Researcher: Which part of the target does this binder cover?

Modeller: A patch where neighbouring strands meet several loops. It is mixed in character: a leucine and a tyrosine on the strands, phenylalanines on the loops, and lysines and aspartates among them. The binder is a three-helix minibinder of 64 residues, and it lays its second and third helices across that patch.

Researcher: The target is SSCRP protein from Sordariomycetes, possibly one domain of it. These are the starting sequences.

Target: MKFGTLAVTVSSLTAVSGSPIEKREVGGVLICTGANATGDCVYKKYELNKCQQLEPPFLANASTFAPDGDAFACYPRVMDCGGICTSPTGCTFGQVDFGYEHKFNLSAIQWNTLIRSFDCFEKQA

Starting binder: GSPELRAEFERRVAELREKIEQMSGERKEIARLMLEALIRVADNYSDEELVDLIKSLMSVFLGQ

This is the structural model for those sequences.
């Protein structure tokens, strides 16, 4: 009867290649019902790579949407989290980052009544 | 709330405000708008949350 003692050779793959997608917070987003950071506001660090559901008073009522730094960008969307988008270009007007020119006045692009959710991603720079 | 944490928040606000005055251009205006918005909504947050938020703003705008 042979009893094998299992010699544990731990080959740790400790090499972490690149920067995999992680659920991190790298900065905050200021969201306000009024332009130029007026009205009701919330300023939070949001988890990256996760849909963030707007709630009243901000739901479909955000005129300011302002990331606070250059490390990430966000995509505001017209549907709730889990909603289905059938648009060929997606249901977003595009990327909002620190340098976005209308971040303090979404009425300039007529989106101040449209945003219901968003998600943010670390920028590849 | 905590008087110590609230005092830290206010001290950091004063420091950031002073540093913002040394900035110029669009960066200065963005920093001012974001700081004043945080101050305006401060009562919606715990003092611990406020200290975390002001530290985040300082990190972004001052490189701390």
């Amino acid at each position: 009867m042979k009893f094998g003692t299992l010699a544990v050779t731990v080959s740790s793959l400790t090499a972490v290649s690149g920067s995999p997608i992680e659920k991190r917070e790298v900065g905050g987003v200021l969201i306000c019902t009024g332009a130029n950071a007026t009205g009701d506001c919330v300023y939070k660090k949001y988890e990256l790579n996760k849909c963030q559901q707007l709630e009243p008073p901000f739901l479909a009522n955000a005129s300011t949407f302002a990331p606070d730094g250059d490390a990430f960008a966000c995509y505001p969307r017209v549907m709730d989290c889990g909603g289905i988008c059938t648009s060929p270009t997606g249901c977003t007007f595009g990327q909002v980052d620190f340098g976005y020119e209308h971040k303090f006045n979404l009425s300039a692009i007529q989106w101040n009544t449209l945003i219901r959710s968003f998600d943010c991603f670390e920028k590849q720079a | 709330g905590s008087p110590e944490l609230r005092a830290e928040f206010e001290r950091r606000v004063a420091e950031l405000r002073e540093k913002i005055e040394q900035m110029s251009g669009e960066r200065k205006e963005i920093a001012r708008l974001m700081l004043e918005a945080l101050i305006r909504v401060a009562d919606n947050y715990s003092d611990e949350e406020l200290v975390d938020l002001i530290k985040s703003l300082m990190s972004v705008f001052l490189g701390q």

Modeller: Everything I say about structure or binding is computed; no experiment has checked any of it. At the start, the binder's I30, L33, M34, A37, L38 and V41 on helix 2 pack against the target, with R40 hydrogen-bonding to the backbone of the target's A37. Y45, in the loop after helix 2, bonds to the backbone of target Y43. On helix 3, L53 and L57 pack on Y43, V60 on D68 and G69, and F61 on F98.

Researcher: Trial 1 combines L33→W on helix 2 with V60→Y and F61→A on helix 3. Is the binder improved?

Modeller: It appears not; predicted binding worsens, and the working design stays as it is. L33 packs on target F104, V60 on D68 and G69, and F61 on F98. The variant has no reliable modelled pose, so its new contacts can't be read. Losing F61's aromatic ring opposite F98 may hurt, but the three changes can't be separated.

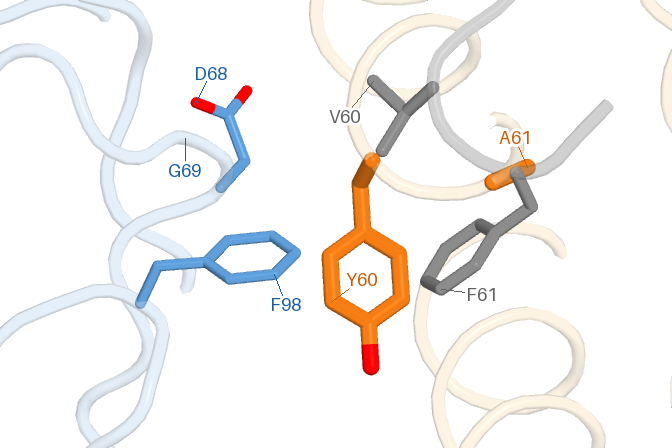
Close-up of V60→Y and F61→A beside target D68, G69 and F98, with old side chains gray, new ones orange and target residues blue. These views use one predicted model apiece and draw its polar contacts as dashes; the description keeps to bonds found in a majority of the models.

Researcher: Trial 2 is a single change on helix 3, L57→F. Weaker or stronger?

Modeller: Weaker, by prediction, so L57 stays. It packs on target Y43 in the working design. The model gives no dependable placement for F57; perhaps the bulkier ring is hard to fit there.

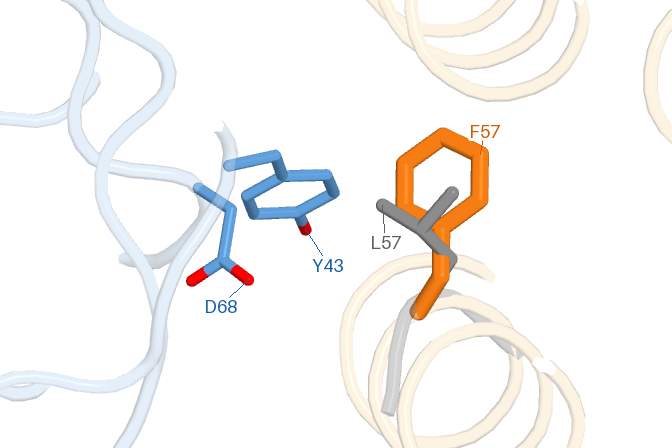
Close-up of L57→F laid onto the earlier design's pose, with target Y43 and D68.

Researcher: Trial 3 joins L5→D on helix 1 to I30→T and V41→N on helix 2. Which word fits its binding, stronger or weaker?

Modeller: Stronger, as predicted, and all three changes enter the working design. I30 packs on target F98, K103 and F104; T30 keeps F98 and hydrogen-bonds to K103. N41 still packs on C41, as V41 did, and adds a hydrogen bond to its backbone. The binder's E26 also gains a salt bridge with K103, while L38 loses Y43. Polar side chains probably suit these two spots, but position 5 has no steady contact and the trio can't be divided.

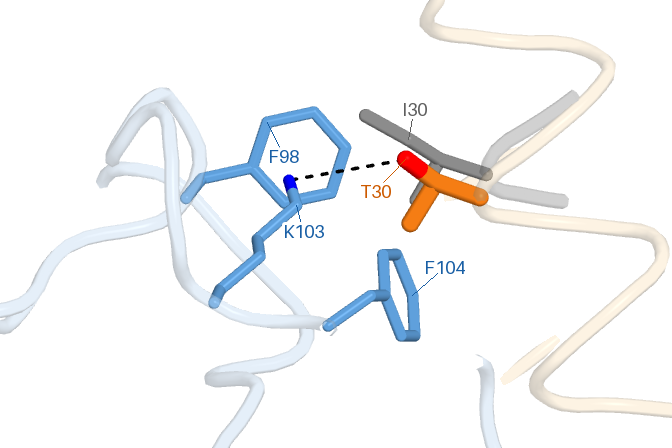
Close-up of I30→T with target F98, K103 and F104.

Researcher: Trial 4 is L53→F on helix 3. Does it give better affinity than the working design has?

Modeller: No, poorer predicted affinity, and L53 is retained. Both L53 and F53 pack on target Y43, and the binder's Y45 even gains a hydrogen bond to the backbone of C41. The contacts don't explain the loss.

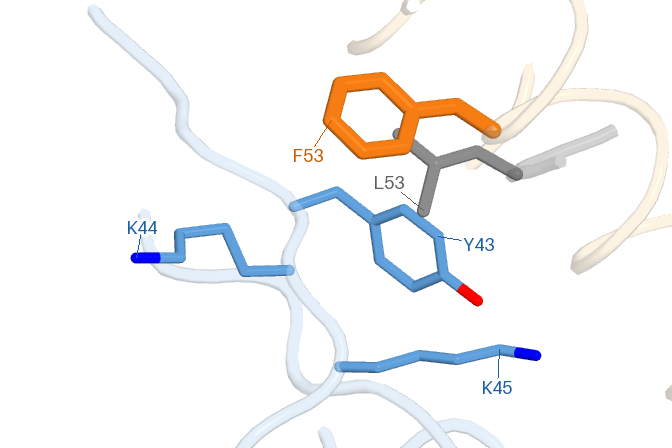
Close-up of L53→F with target Y43, K44 and K45.

Researcher: Trial 5 is R40→K on helix 2, which keeps the positive charge. Does it sacrifice binding strength?

Modeller: Yes, predicted strength is sacrificed, so R40 stays. Both side chains hydrogen-bond to the backbone of the target's A37. What disappears is the packing of the binder's L33 on that same residue. Charge alone therefore seems not to be enough at position 40.

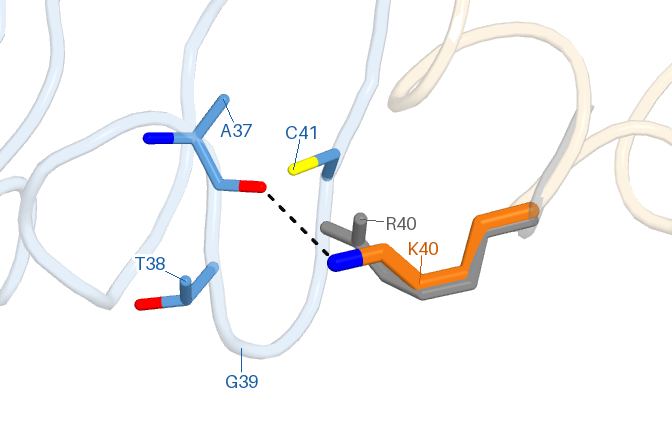
Close-up of R40→K with target A37, T38, G39 and C41.

Researcher: Trial 6 takes E26→Q and R40→H on helix 2 with S56→I on helix 3. Is this an improvement?

Modeller: It appears not; binding is predicted to be far worse, and the working design is unchanged. E26 has the salt bridge with target K103, R40 the bond to the backbone of A37, and S56 only slight contact with Y43 and K45. The variant's pose is too uncertain to read. Glutamine can't replace glutamate's charge beside K103, which may contribute, but no single change can be blamed.

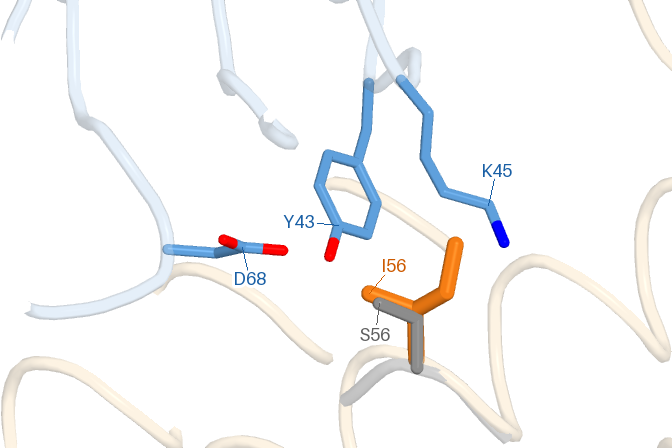
Close-up of S56→I laid onto the earlier design's pose, with target Y43, K45 and D68.

Researcher: Trial 7 pairs M34→F on helix 2 with A14→E on helix 1 and G63→S near the C-terminus. Weaker or stronger?

Modeller: Neither, by prediction; the working design keeps its original residues. M34 packs on target L30, Y43 and D68. F34 holds those and adds A66 and F104, but the binder's T30 loses its hydrogen bond to K103. One may offset the other. Positions 14 and 63 have no steady target contact before or after.

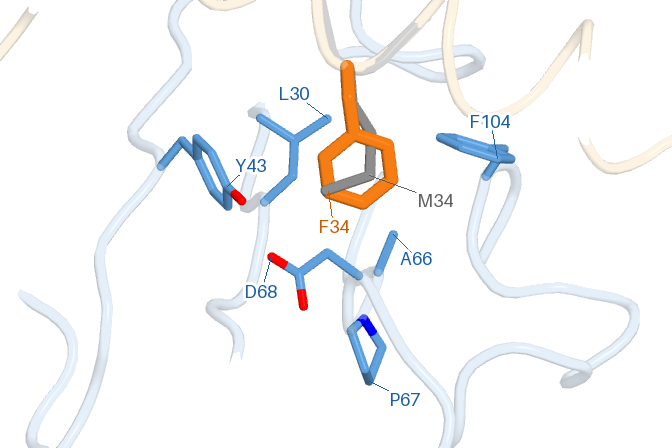
Close-up of M34→F with target L30, Y43, A66, P67, D68 and F104.

Researcher: Trial 8 changes R40→T and N41→W on helix 2, plus Y45→I in the following loop. Stronger or weaker?

Modeller: Weaker, and by a large predicted margin; none of the three is kept. R40, N41 and Y45 hydrogen-bond to the backbone of target A37, C41 and Y43 respectively. No trustworthy pose emerges for the variant. Tryptophan and isoleucine side chains are poorly suited to replacing such polar links, a likely part of the problem, though the shares are unknown.

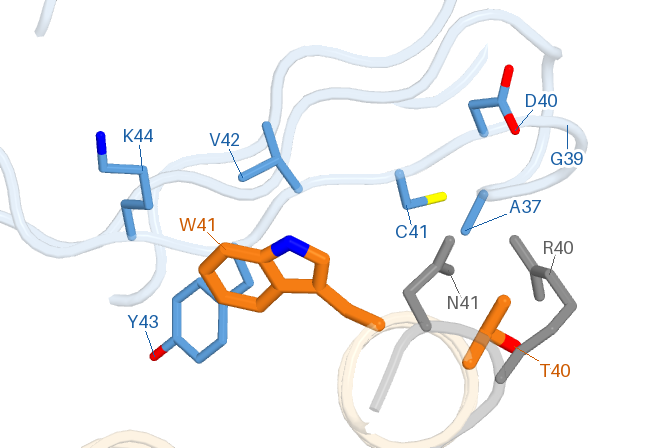
Close-up of R40→T and N41→W laid onto the earlier design's pose, with target A37, G39, D40, C41, V42, Y43 and K44.

Researcher: Trial 9 returns to position 34 on helix 2, with M34→I alone. Does this give better affinity than the working design?

Modeller: Yes, far better predicted affinity, and I34 joins the working design. Isoleucine packs on the same target residues as methionine did: L30, Y43 and D68. The binder's F61 also gains packing on D68. That is a small difference in contacts for so large a gain, so the contacts alone don't account for it.

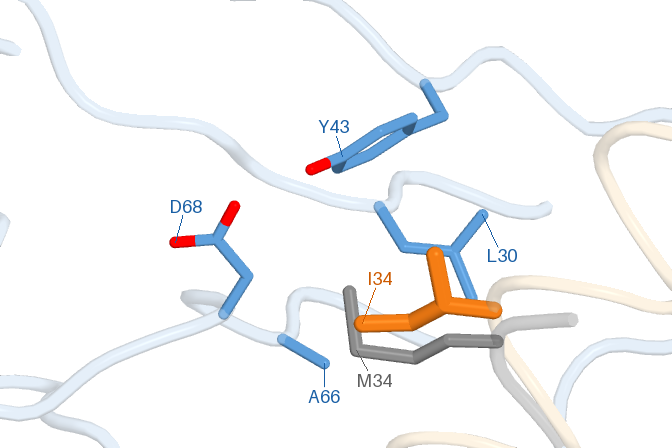
Close-up of M34→I with target L30, Y43, A66 and D68.

Researcher: Trial 10 puts three changes on helix 2: R27→E, A37→K and R40→F. Is binding strength sacrificed?

Modeller: Yes, heavily, according to the prediction, and the working design stands. The binder's A37 packs on target L30 and C41, R40 bonds to the backbone of A37, and R27 makes only marginal contact with F98. The variant can't be placed with confidence. A long, charged lysine is probably unwelcome where a small alanine packs, but the changes came together.

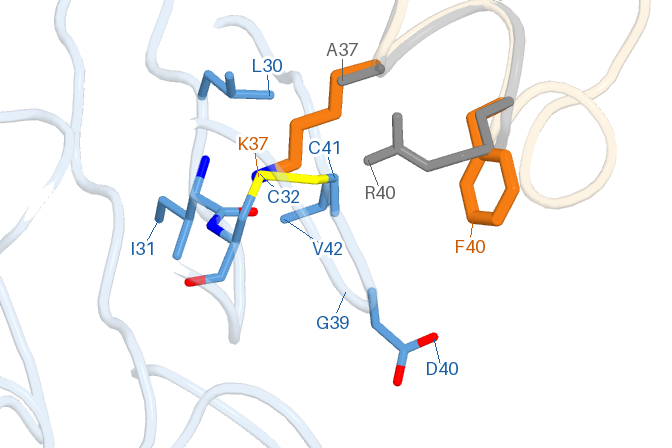
Close-up of A37→K and R40→F laid onto the earlier design's pose, with target L30, I31, C32, G39, D40, C41 and V42.

Researcher: Trial 11 is G1→S, at the very start of the chain. Is the binder improved?

Modeller: It appears not; predicted binding is about the same, and G1 remains. Neither residue has a steady target contact. The binder's D52, on helix 3, gains a salt bridge with target K45, with no visible benefit here.

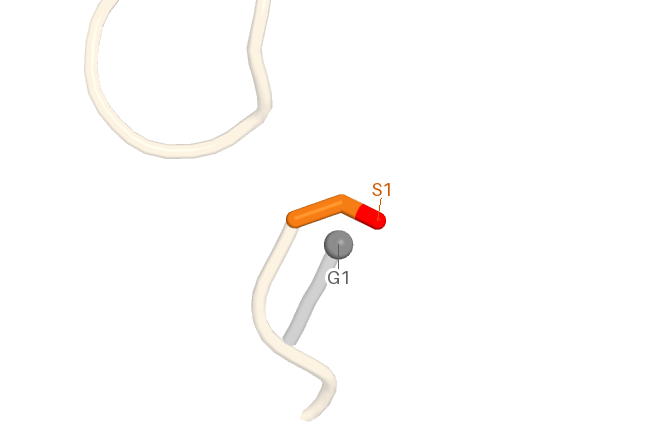
Close-up of G1→S, where no target residue is close enough to be drawn.

Researcher: Trial 12 is T30→R on helix 2. Weaker or stronger?

Modeller: Far weaker, by prediction, so T30 is kept. It packs on target F98 and F104 and hydrogen-bonds to K103. R30 still packs on F98 and bonds to its backbone, but its positive charge now sits close to that of K103. Repulsion between them is a plausible cause. The binder's F61 also loses F98, despite a new salt bridge from D52 to K45.

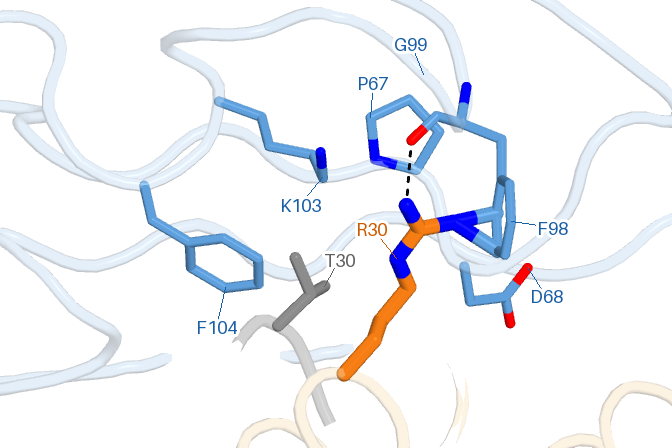
Close-up of T30→R with target P67, D68, F98, G99, K103 and F104.

Researcher: Trial 13 is L33→E on helix 2, tested alone. Which word applies, stronger or weaker?

Modeller: Weaker again, with a large predicted drop, and L33 stays. It packs on the target's A37 and F104; E33 keeps only F104, and the binder's T30 loses its packing there. A charged side chain probably suits this greasy contact badly.

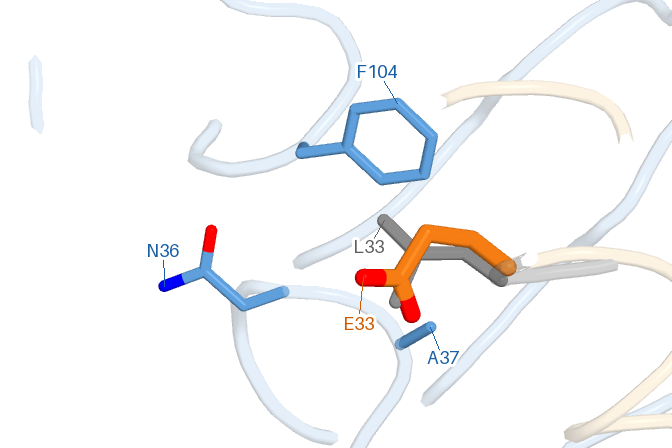
Close-up of L33→E with target N36, A37 and F104.

Researcher: Trial 14 is A37→P, within helix 2. Does the change bring better affinity than the working design has?

Modeller: No, much poorer predicted affinity; the binder's alanine stays. P37 keeps target L30 and C41 and adds the target's own A37, and D52 gains its salt bridge with K45. N41, however, stops packing on C41. Proline fits poorly inside a helix, so the harm may lie in the binder's shape more than in lost contact.

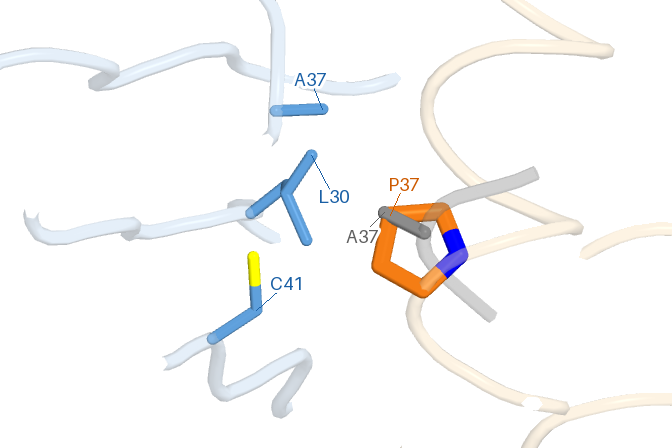
Close-up of A37→P with target L30, A37 and C41.

Researcher: Trial 15 joins E26→K, T30→W and N41→E, all on helix 2. Is strength sacrificed?

Modeller: Yes, predicted strength falls, and the working design is untouched. K26 loses the salt bridge with target K103 and has no steady contact. W30 packs on F98, G99, K103 and F104 but gives up the hydrogen bond to K103. E41 still packs on C41 and bonds to its backbone. The whole pose shifts, and F61 loses D68. Swapping a negative charge for a positive one near K103 likely hurts, though its share can't be isolated.

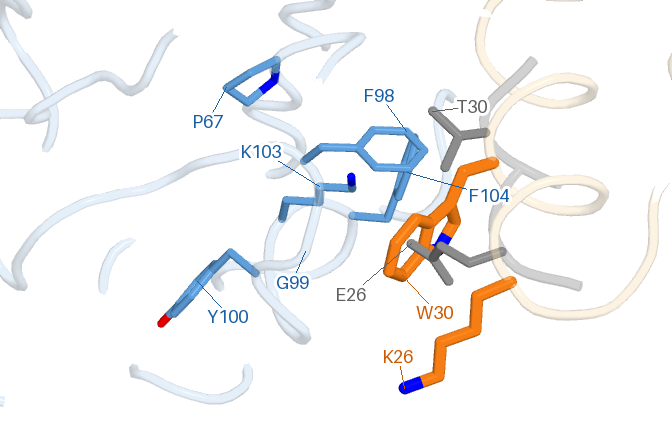
Close-up of E26→K and T30→W with target P67, F98, G99, Y100, K103 and F104.

Researcher: Trial 16 is S56→H on helix 3. Is the binder improved?

Modeller: It appears so: predicted binding is better, and H56 enters the working design. S56 packs on target K45 and hydrogen-bonds to it. H56 keeps the packing and directs its hydrogen bond to D68 instead, while the binder's D52 forms a salt bridge with K45. The larger polar side chain probably helps by linking to the aspartate.

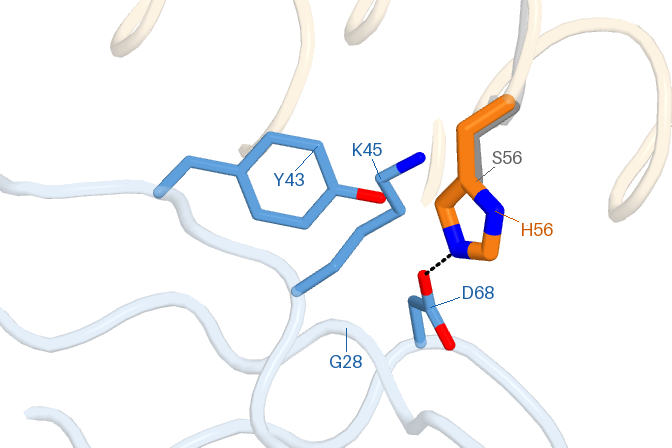
Close-up of S56→H with target G28, Y43, K45 and D68.

Researcher: Trial 17 takes L33→E on helix 2, Y45→D in the loop and H56→Q on helix 3. Weaker or stronger?

Modeller: Far weaker, as predicted, so all three residues stay. L33 packs on target A37 and F104, Y45 bonds to the backbone of Y43, and H56 packs on K45 and bonds to D68. The variant has no settled pose. E33 also fares badly alone, so it may well contribute here; the other two can't be judged separately.

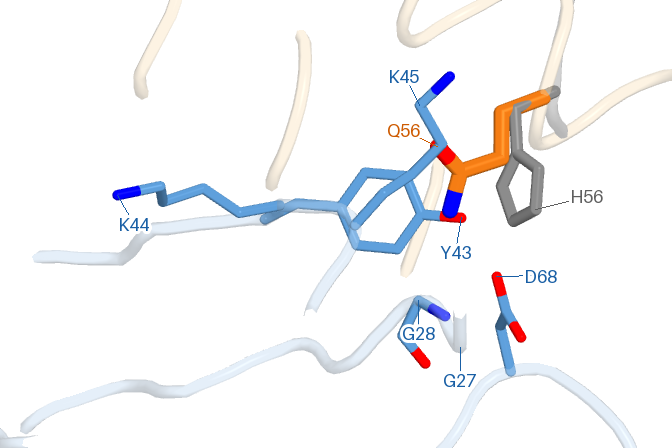
Close-up of H56→Q laid onto the earlier design's pose, with target G27, G28, Y43, K44, K45 and D68.

Researcher: Trial 18 combines T30→Q and N41→F on helix 2 with L53→M on helix 3. Stronger or weaker?

Modeller: Weaker, by a wide predicted margin, and the working design holds. Q30 keeps T30's contacts with target F98, F104 and K103 and adds a hydrogen bond to the backbone of P67. F41 packs on D40 and C41 but loses N41's bond to the C41 backbone, which may matter. M53 keeps Y43 and K44 and adds K45, while F61 loses D68. The contacts don't show which change does the damage.

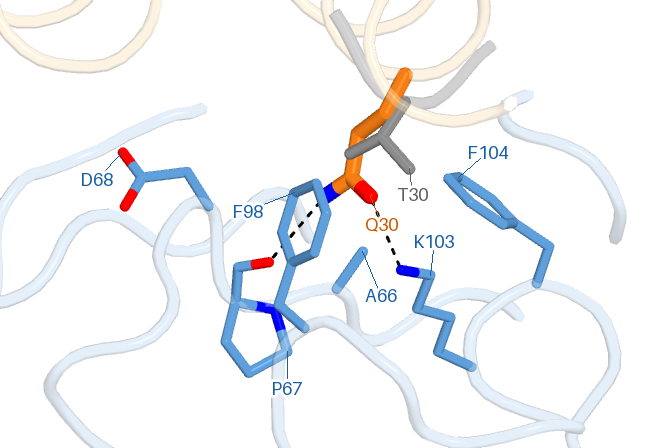
Close-up of T30→Q with target A66, P67, D68, F98, K103 and F104.

Researcher: Which design is best overall, then?

Modeller: The one carrying L5→D, I30→T, V41→N, M34→I and S56→H. It is predicted to bind far better than the start.

Final binder: GSPEDRAEFERRVAELREKIEQMSGERKETARLILEALIRNADNYSDEELVDLIKHLMSVFLGQ

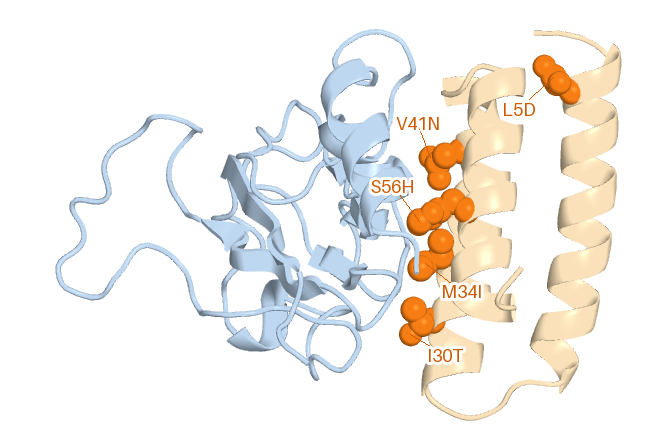
The whole final complex, with the target pale blue, the binder pale orange and the side chains that differ from the start shown as orange spheres.

Researcher: What does this target want from a binder?

Modeller: The predictions favor a greasy core on helix 2 with polar contacts around it. L33 packs on target A37 and F104, and glutamate there is costly. I34 covers L30, Y43 and D68; isoleucine is favored over methionine, while phenylalanine brought no gain in its combination. The binder's A37 should stay small, and proline is to be avoided.

Around that core, E26 pairs with K103, so a negative charge is favored there. T30 suits the space between F98, F104 and K103; arginine is strongly disfavored, and tryptophan and glutamine fail in combinations. R40 and N41 reach the target's backbone. Even lysine is a poor stand-in for R40, and tryptophan, glutamate and phenylalanine at 41 all appear in losing combinations. Y45 is best left alone too, though its replacements were only tried alongside others.

On helix 3, leucine is favored over phenylalanine at both 53 and 57, against Y43. H56 serves K45 and D68, and D52 can pair with K45, though that salt bridge alone doesn't ensure a gain. V60 and F61 face D68 and F98, and the only test of changing them was a losing combination. Changes far from the interface, such as G1→S, promise little. Above all, a longer list of contacts is no guarantee: several variants keep or add contacts and are still predicted to bind worse.